A nanobody against the RRM domain of human hnRNP M

The target was an RRM domain of human heterogeneous nuclear ribonucleoprotein M: STVFVANLDYKVGWKKLKEVFSMAGVVVRADILEDKDGKSRGIGTVTFEQSIEAVQAISMFNGQLLFDRPMHVKMDER

The starting nanobody, numbered sequentially along its chain, was: AVQLQASGGGFVQPGGSLRLSCAASGFTFGTLYSGWFRQAPGKEREFVSSIDSSGGITNYADSVKGRFTISRDNSKNTVYLQMNSLRAEDTATYYCAKVPKLRPSSFKMYWGQGTQVTVSS

Predicted structure:
């Protein structure tokens, strides 16, 4: 029930990621992966309550621009 | 300017029904996605339902599945939420959100003011 999100603008924090992905379902958790200095790596994860929500999020958001960068969204295979 | 107008809230007894509406203006190319969210006192805003404009893809929070139905009228750029079998735990301020179609495609989310739904005996 988790999607992996890449190619995020560095201005995208976990709050914005959660807000955006909430259009596909109930977001349980949204995280931005940071390097050891606390800076965004342009990568995050979003966990939904239901697995169908995660599948639909890929359809809705993969390739959509956020701050003029196309998001790359795929299922987290772990 | 983009404006969203949510309406249809009110006071209703458990088991009752309400229909919420969210009309948008200022969306030159229409709406790509529409959604309903709700916020009860002391809680974070939570997802209720969403619908896309082109594929008939609908999503529902598990807590409302089978009781609420989202629908749309693209000619009026309006989305509806039919709420049946209402329960006390559905009491909240309901917010609509819309993502406009943009050229080039860009995700931007607009929010309406809330409409209060109160379910109580």
């Amino acid at each position: 029930s988790t999607v992996f999100v890449a190619n995020l603008d560095y201005k995208v924090g976990w709050k914005k990621l959660k807000e955006v992905f909430s259009m596909a379902g109930v977001v349980v958790r949204a995280d931005i992966l940071e390097d050891k200095d606390g800076k965004s790596r342009g990568i995050g994860t979003v966990t939904f309550e239901q697995s169908i929500e995660a599948v639909q999020a890929i359809s809705m958001f993969n390739g959509q621009l956020l701050f003029d960068r196309p998001m790359h969204v795929k299922m987290d295979e772990r | 300017a983009v404006q969203l107008q949510a309406s249809g809230g009110g006071f209703v007894q458990p088991g009752g029904s309400l229909r919420l509406s969210c009309a948008a203006s200022g969306f030159t190319f229409g709406t790509l996605y529409s959604g309903w969210f709700r916020q009860a006192p002391g809680k974070e805003r939570e997802f209720v339902s969403s619908i896309d404009s082109s594929g008939g893809i609908t999503n529902y929070a598990d807590s409302v599945k089978g009781r609420f139905t989202i629908s749309r009228d693209n000619s009026k750029n309006t989305v509806y939420l039919q709420m049946n079998s209402l329960r006390a735990e559905d009491t909240a301020t309901y917010y609509c959100a819309k993502v406009p179609k943009l050229r080039p495609s860009s995700f931007k989310m607009y929010w309406g003011q809330g409409t209060q739904v109160t379910v109580s005996s």

Every structure and every effect on binding described here was computed, not measured.

1. Binding to the target was examined for a design with Y to V at position 33 and S to L at position 105, and the prediction was a loss relative to the starting nanobody, our template. In CDR1, Y33 had rested against target M23 and M60 and hydrogen-bonded to the M60 backbone, while S105 in CDR3 had bonded to target Q64. Neither new side chain could form such bonds, a possible cause, but the pose was uncertain and neither swap was isolated. Both were dropped.

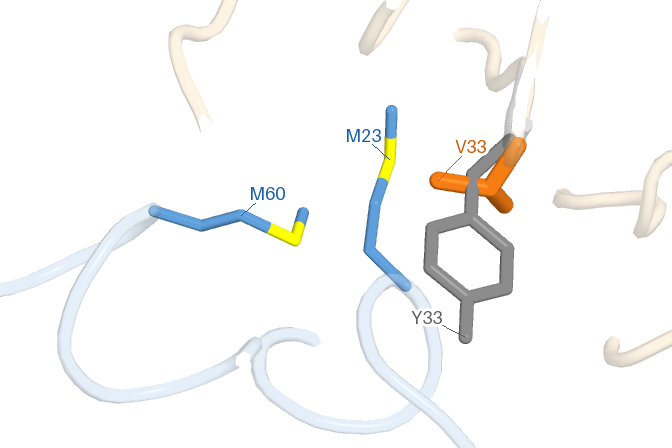
Y to V at position 33 near target M23 and M60, with the old binder laid onto the new pose (old side chain gray, new orange, target residues blue). Here and below, any dashes link polar atoms that lie close in one sampled model; the text goes by what most predictions agree on, which may be fewer bonds.

2. According to the structural model, F to L at position 107 greatly decreased binding. This CDR3 phenylalanine had lain against target V20 and F61, its backbone hydrogen-bonded to that of target L65. The design gave no reliable pose, but with nothing else changed, the smaller leucine may have underfilled that hydrophobic patch. The template stood.

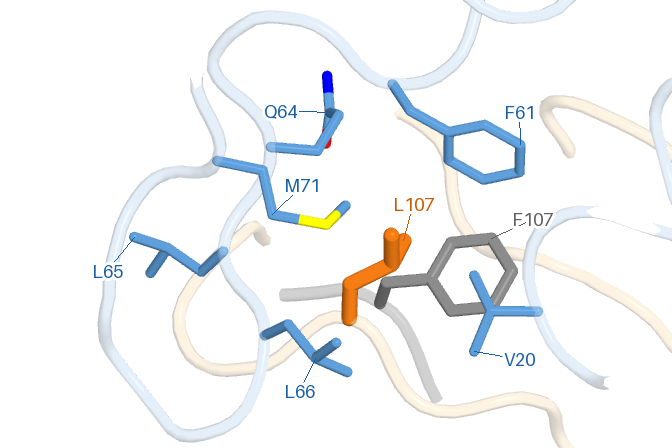
F to L at position 107, among target V20, F61, Q64 and L65.

3. The design with F to D at position 107 and M to Y at position 109 lost much of its predicted affinity and was discarded. In CDR3, M109 had sat against target E19 and M23. With no dependable pose, the cause could only be inferred: aspartate brought a charge to the nonpolar patch at target V20 and F61, and a rigid tyrosine may have fitted less well than flexible methionine.

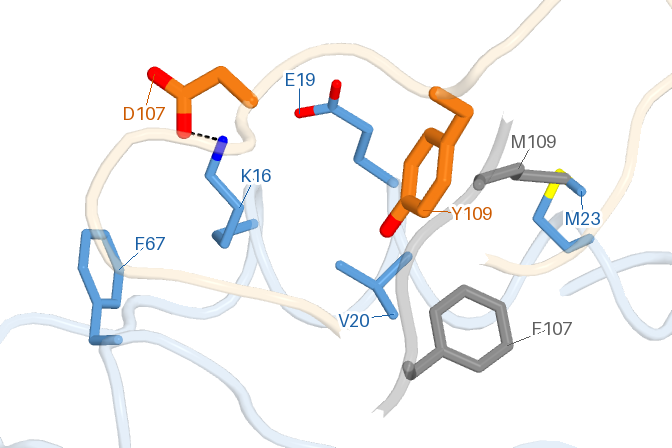
F to D at position 107 and M to Y at position 109 near target E19, V20 and M23, with the old binder laid onto the new pose.

4. For G to I at position 35, the computed result was a large loss of binding relative to the template. This CDR1 glycine had only grazed target M23, and the new design could not be placed with confidence. A branched side chain probably found no room where there had been just a hydrogen, so glycine stayed.

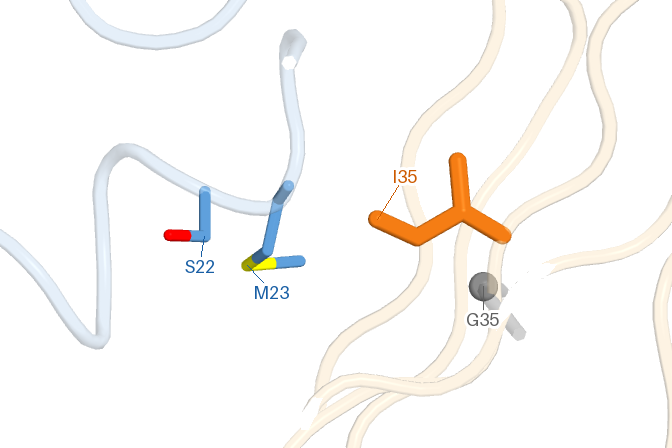
G to I at position 35, beside target S22 and M23.

5. In the model, S to F at position 34 sharply decreased binding, and it too was dropped. The CDR1 serine had made only marginal contact with target M23, so lost contacts did not explain the result. No trustworthy pose emerged, and the large ring may have disturbed the nanobody's own packing.

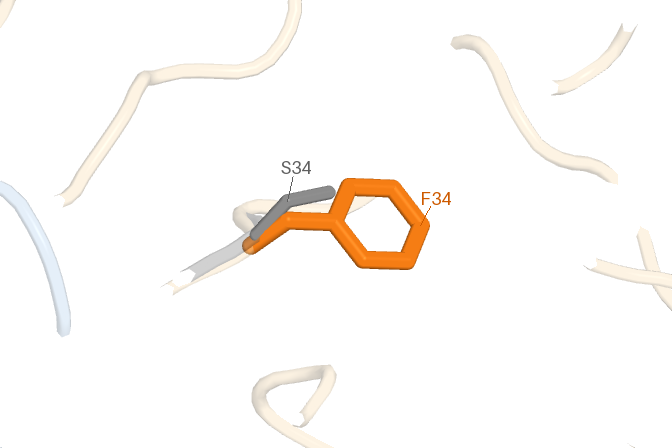
S to F at position 34, with the old binder laid onto the new pose and no target residue near enough to draw.

6. The design with G to R at position 30, D to S at position 52 and F to L at position 107 roughly kept its predicted affinity. Positions 30 in CDR1 and 52 in CDR2 had no consistent target contact before or after. L107 lost target V20 but held F61 and the backbone bond to L65. Nearby, binder S105 traded its bond to target Q64 for a backbone bond with D68. Given design 2, one or both of the other swaps apparently offset the leucine indirectly. The template was unchanged.

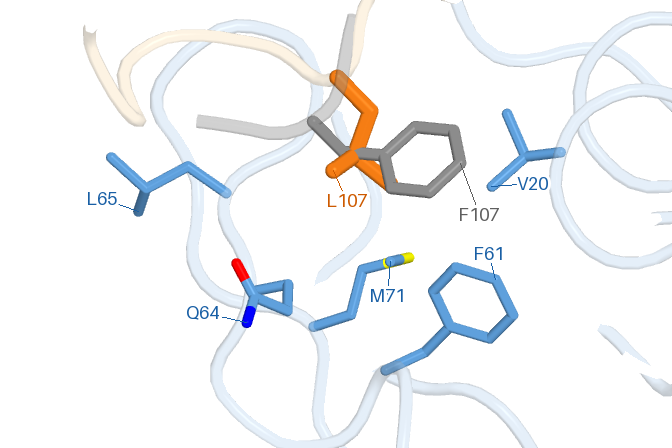
F to L at position 107, with target V20, F61, Q64 and L65.

7. Binding was next examined for V to L at position 99 with F to L at position 107, and the prediction was a gain over the template. In CDR3, V99 had scarcely reached target M23, whereas the longer leucine pressed against both M23 and F61. L107 retained target F61 and the L65 backbone bond, and binder S106 gained a hydrogen bond to the backbone of target F67. Only position 99 distinguished this from design 2, suggesting that its added hydrophobic reach more than made up for the missing ring. This became the template.

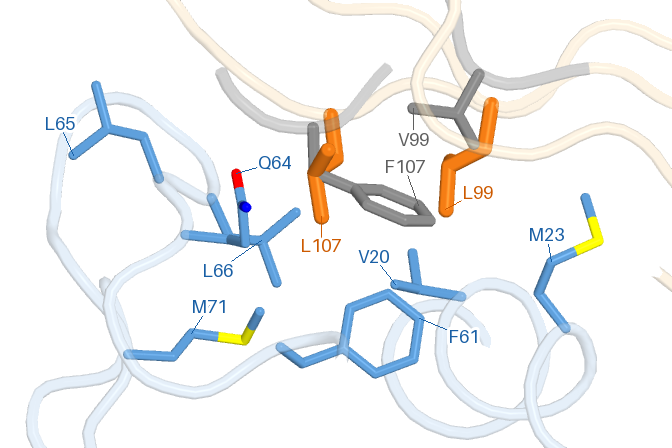
V to L at position 99 and F to L at position 107, around target V20, M23, F61 and L65.

8. According to the model, Y to V at position 33 with S to M at position 106 greatly decreased binding. The pose was unresolved, but valine lacked the ring that had covered target M23 and M60, and both swaps removed hydroxyls that had bonded to the target backbone, at M60 and F67. Either could have been responsible, and neither was kept.

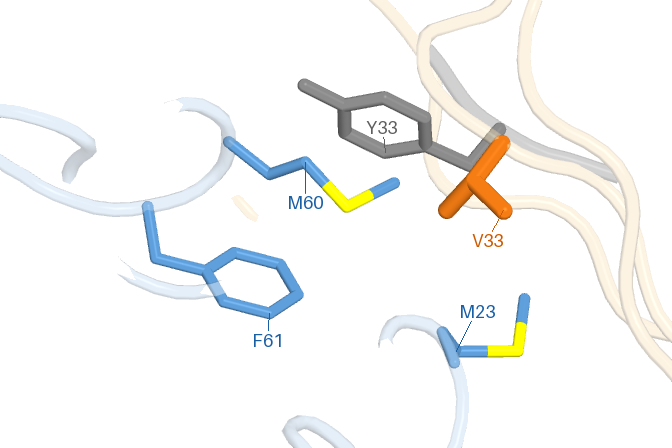
Y to V at position 33, near target M23, M60 and F61.

9. The design with G to M at position 35 and S to W at position 105 lost a great deal of predicted affinity and was set aside. The glycine had just brushed target M23, and the serine target L65 and D68. No convincing pose was found. Crowding at position 35 would have echoed design 4, though the bulky tryptophan may also have contributed.

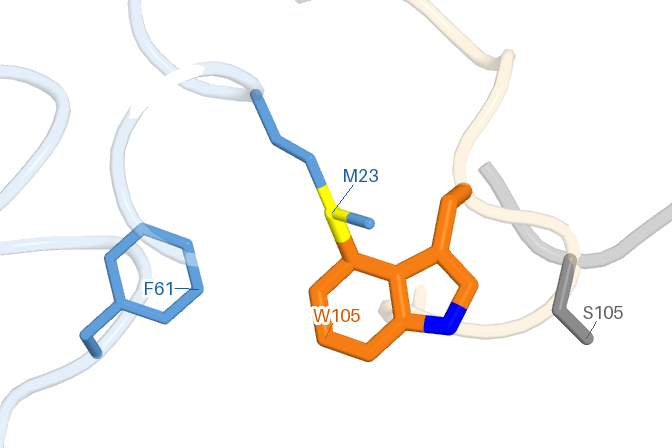
S to W at position 105 near target M23 and F61, with the old binder laid onto the new pose.

10. For Y to F at position 33, P to S at position 104 and S to H at position 106, the modelled result was a loss of binding. F33 contacted target M23, A24 and M60 but lacked the hydroxyl for the M60 backbone bond. H106 exchanged the bond to target F67 for one to D68 and leaned on L65, while position 104 stayed peripheral. The whole pose shifted, with framework F37 leaving target S22 and M23, and F47 leaving target G25. That lost packing may have outweighed the new contacts. The template stood.

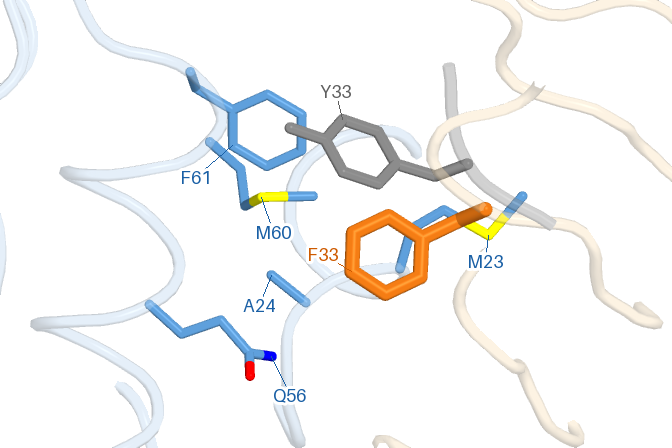
Y to F at position 33, with target M23, A24 and M60.

11. In the model, S to T at position 34, P to S at position 104 and S to G at position 105 together decreased binding steeply. All three original residues had touched the target only lightly, and the new pose was unreliable, so contacts offered no explanation. A looser CDR3 or crowding at position 34 was conceivable. The design was dropped.

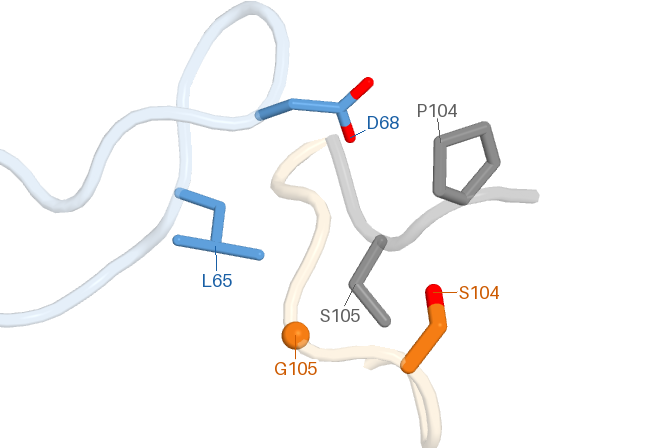
P to S at position 104 and S to G at position 105, near target L65 and D68.

12. The design with N to L at position 59 and P to N at position 104 gained predicted affinity. In CDR2, leucine replaced a hydrogen bond to target Q56 with packing against A24 and Q56. N104 only skimmed target L65, but binder S106 gained bonds to the backbone and side chain of target D68, and L107 reached target Q64. Better nonpolar fit, a loop freed from proline, or both could have helped. Both swaps entered the template.

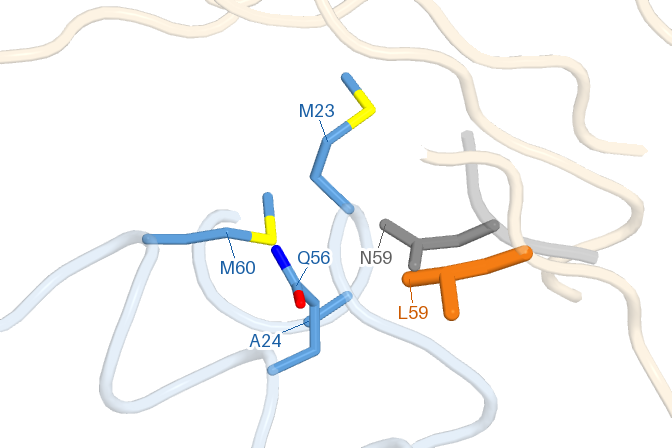
N to L at position 59, with target M23, A24, Q56 and M60.

13. Binding was examined for K to V at position 98, and the computed result was a gain over the template. Both residues, at the base of CDR3, made only glancing contact with target M23, so the contacts did not account for it. Valine's preference for extended backbone may have steadied the loop. The swap was carried forward.

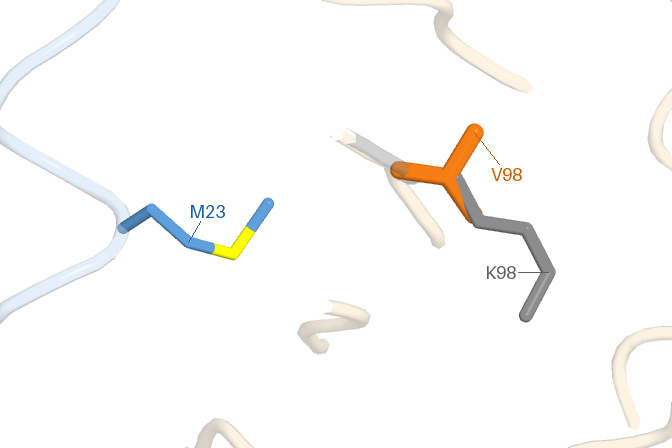
K to V at position 98, near target M23.

14. According to the structural model, L to F at position 32, S to G at position 105 and S to N at position 106 increased binding. In CDR1, L32 had made no lasting contact, whereas the phenylalanine settled against target M60 and Q64. N106 preserved serine's hydrogen bonds to target F67 and D68, and its packing moved from target L65 and L66 to L65, F67 and D68. G105 remained marginal. The added aromatic surface plausibly helped, though no swap was isolated. All three were kept.

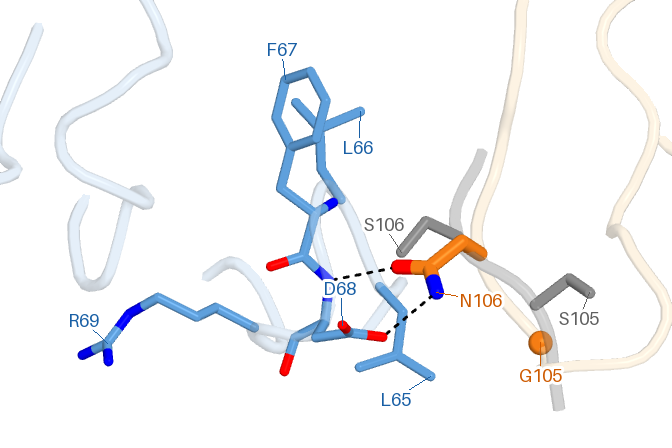
S to G at position 105 and S to N at position 106, along target L65 through R69.

Design 14 was the best overall, with a confident modelled interface and far better predicted binding than the start: AVQLQASGGGFVQPGGSLRLSCAASGFTFGTFYSGWFRQAPGKEREFVSSIDSSGGITLYADSVKGRFTISRDNSKNTVYLQMNSLRAEDTATYYCAVLPKLRNGNLKMYWGQGTQVTVSS

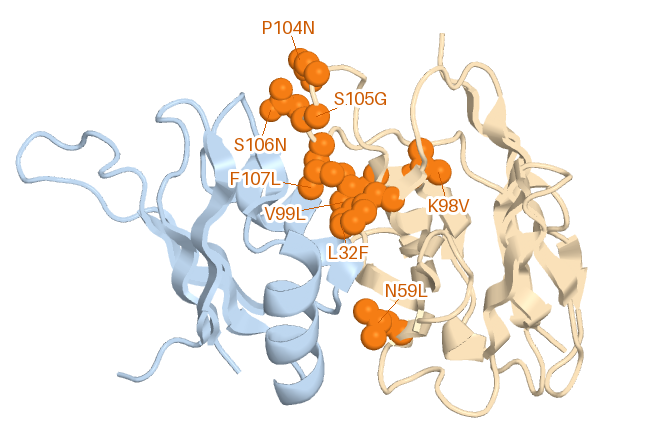
The whole final complex, with the target pale blue, the binder pale orange and side chains differing from the start as orange spheres.

So what did this target want? The predictions favored hydrophobic cover over target M23, M60 and F61, supplied by aromatics at binder positions 32 and 33, leucines at 99 and 107, and methionine at 109. Framework F37 and F47 and the leucine at 59 extended that cover across target S22 through V26. The favored polar contacts ran largely to the target's backbone: binder S50 to M23, the main chain at 107 to L65, and a small polar side chain at 106 to F67 and D68. Framework E44 added a salt bridge to target K18, and W111 a hydrogen bond to target E19.

The predictions disfavored bulk at binder positions 34 and 35, and leucine at 107 without a compensating swap. Designs that replaced Y33 or put a charge at 107 also fared worse, although those swaps always came with others.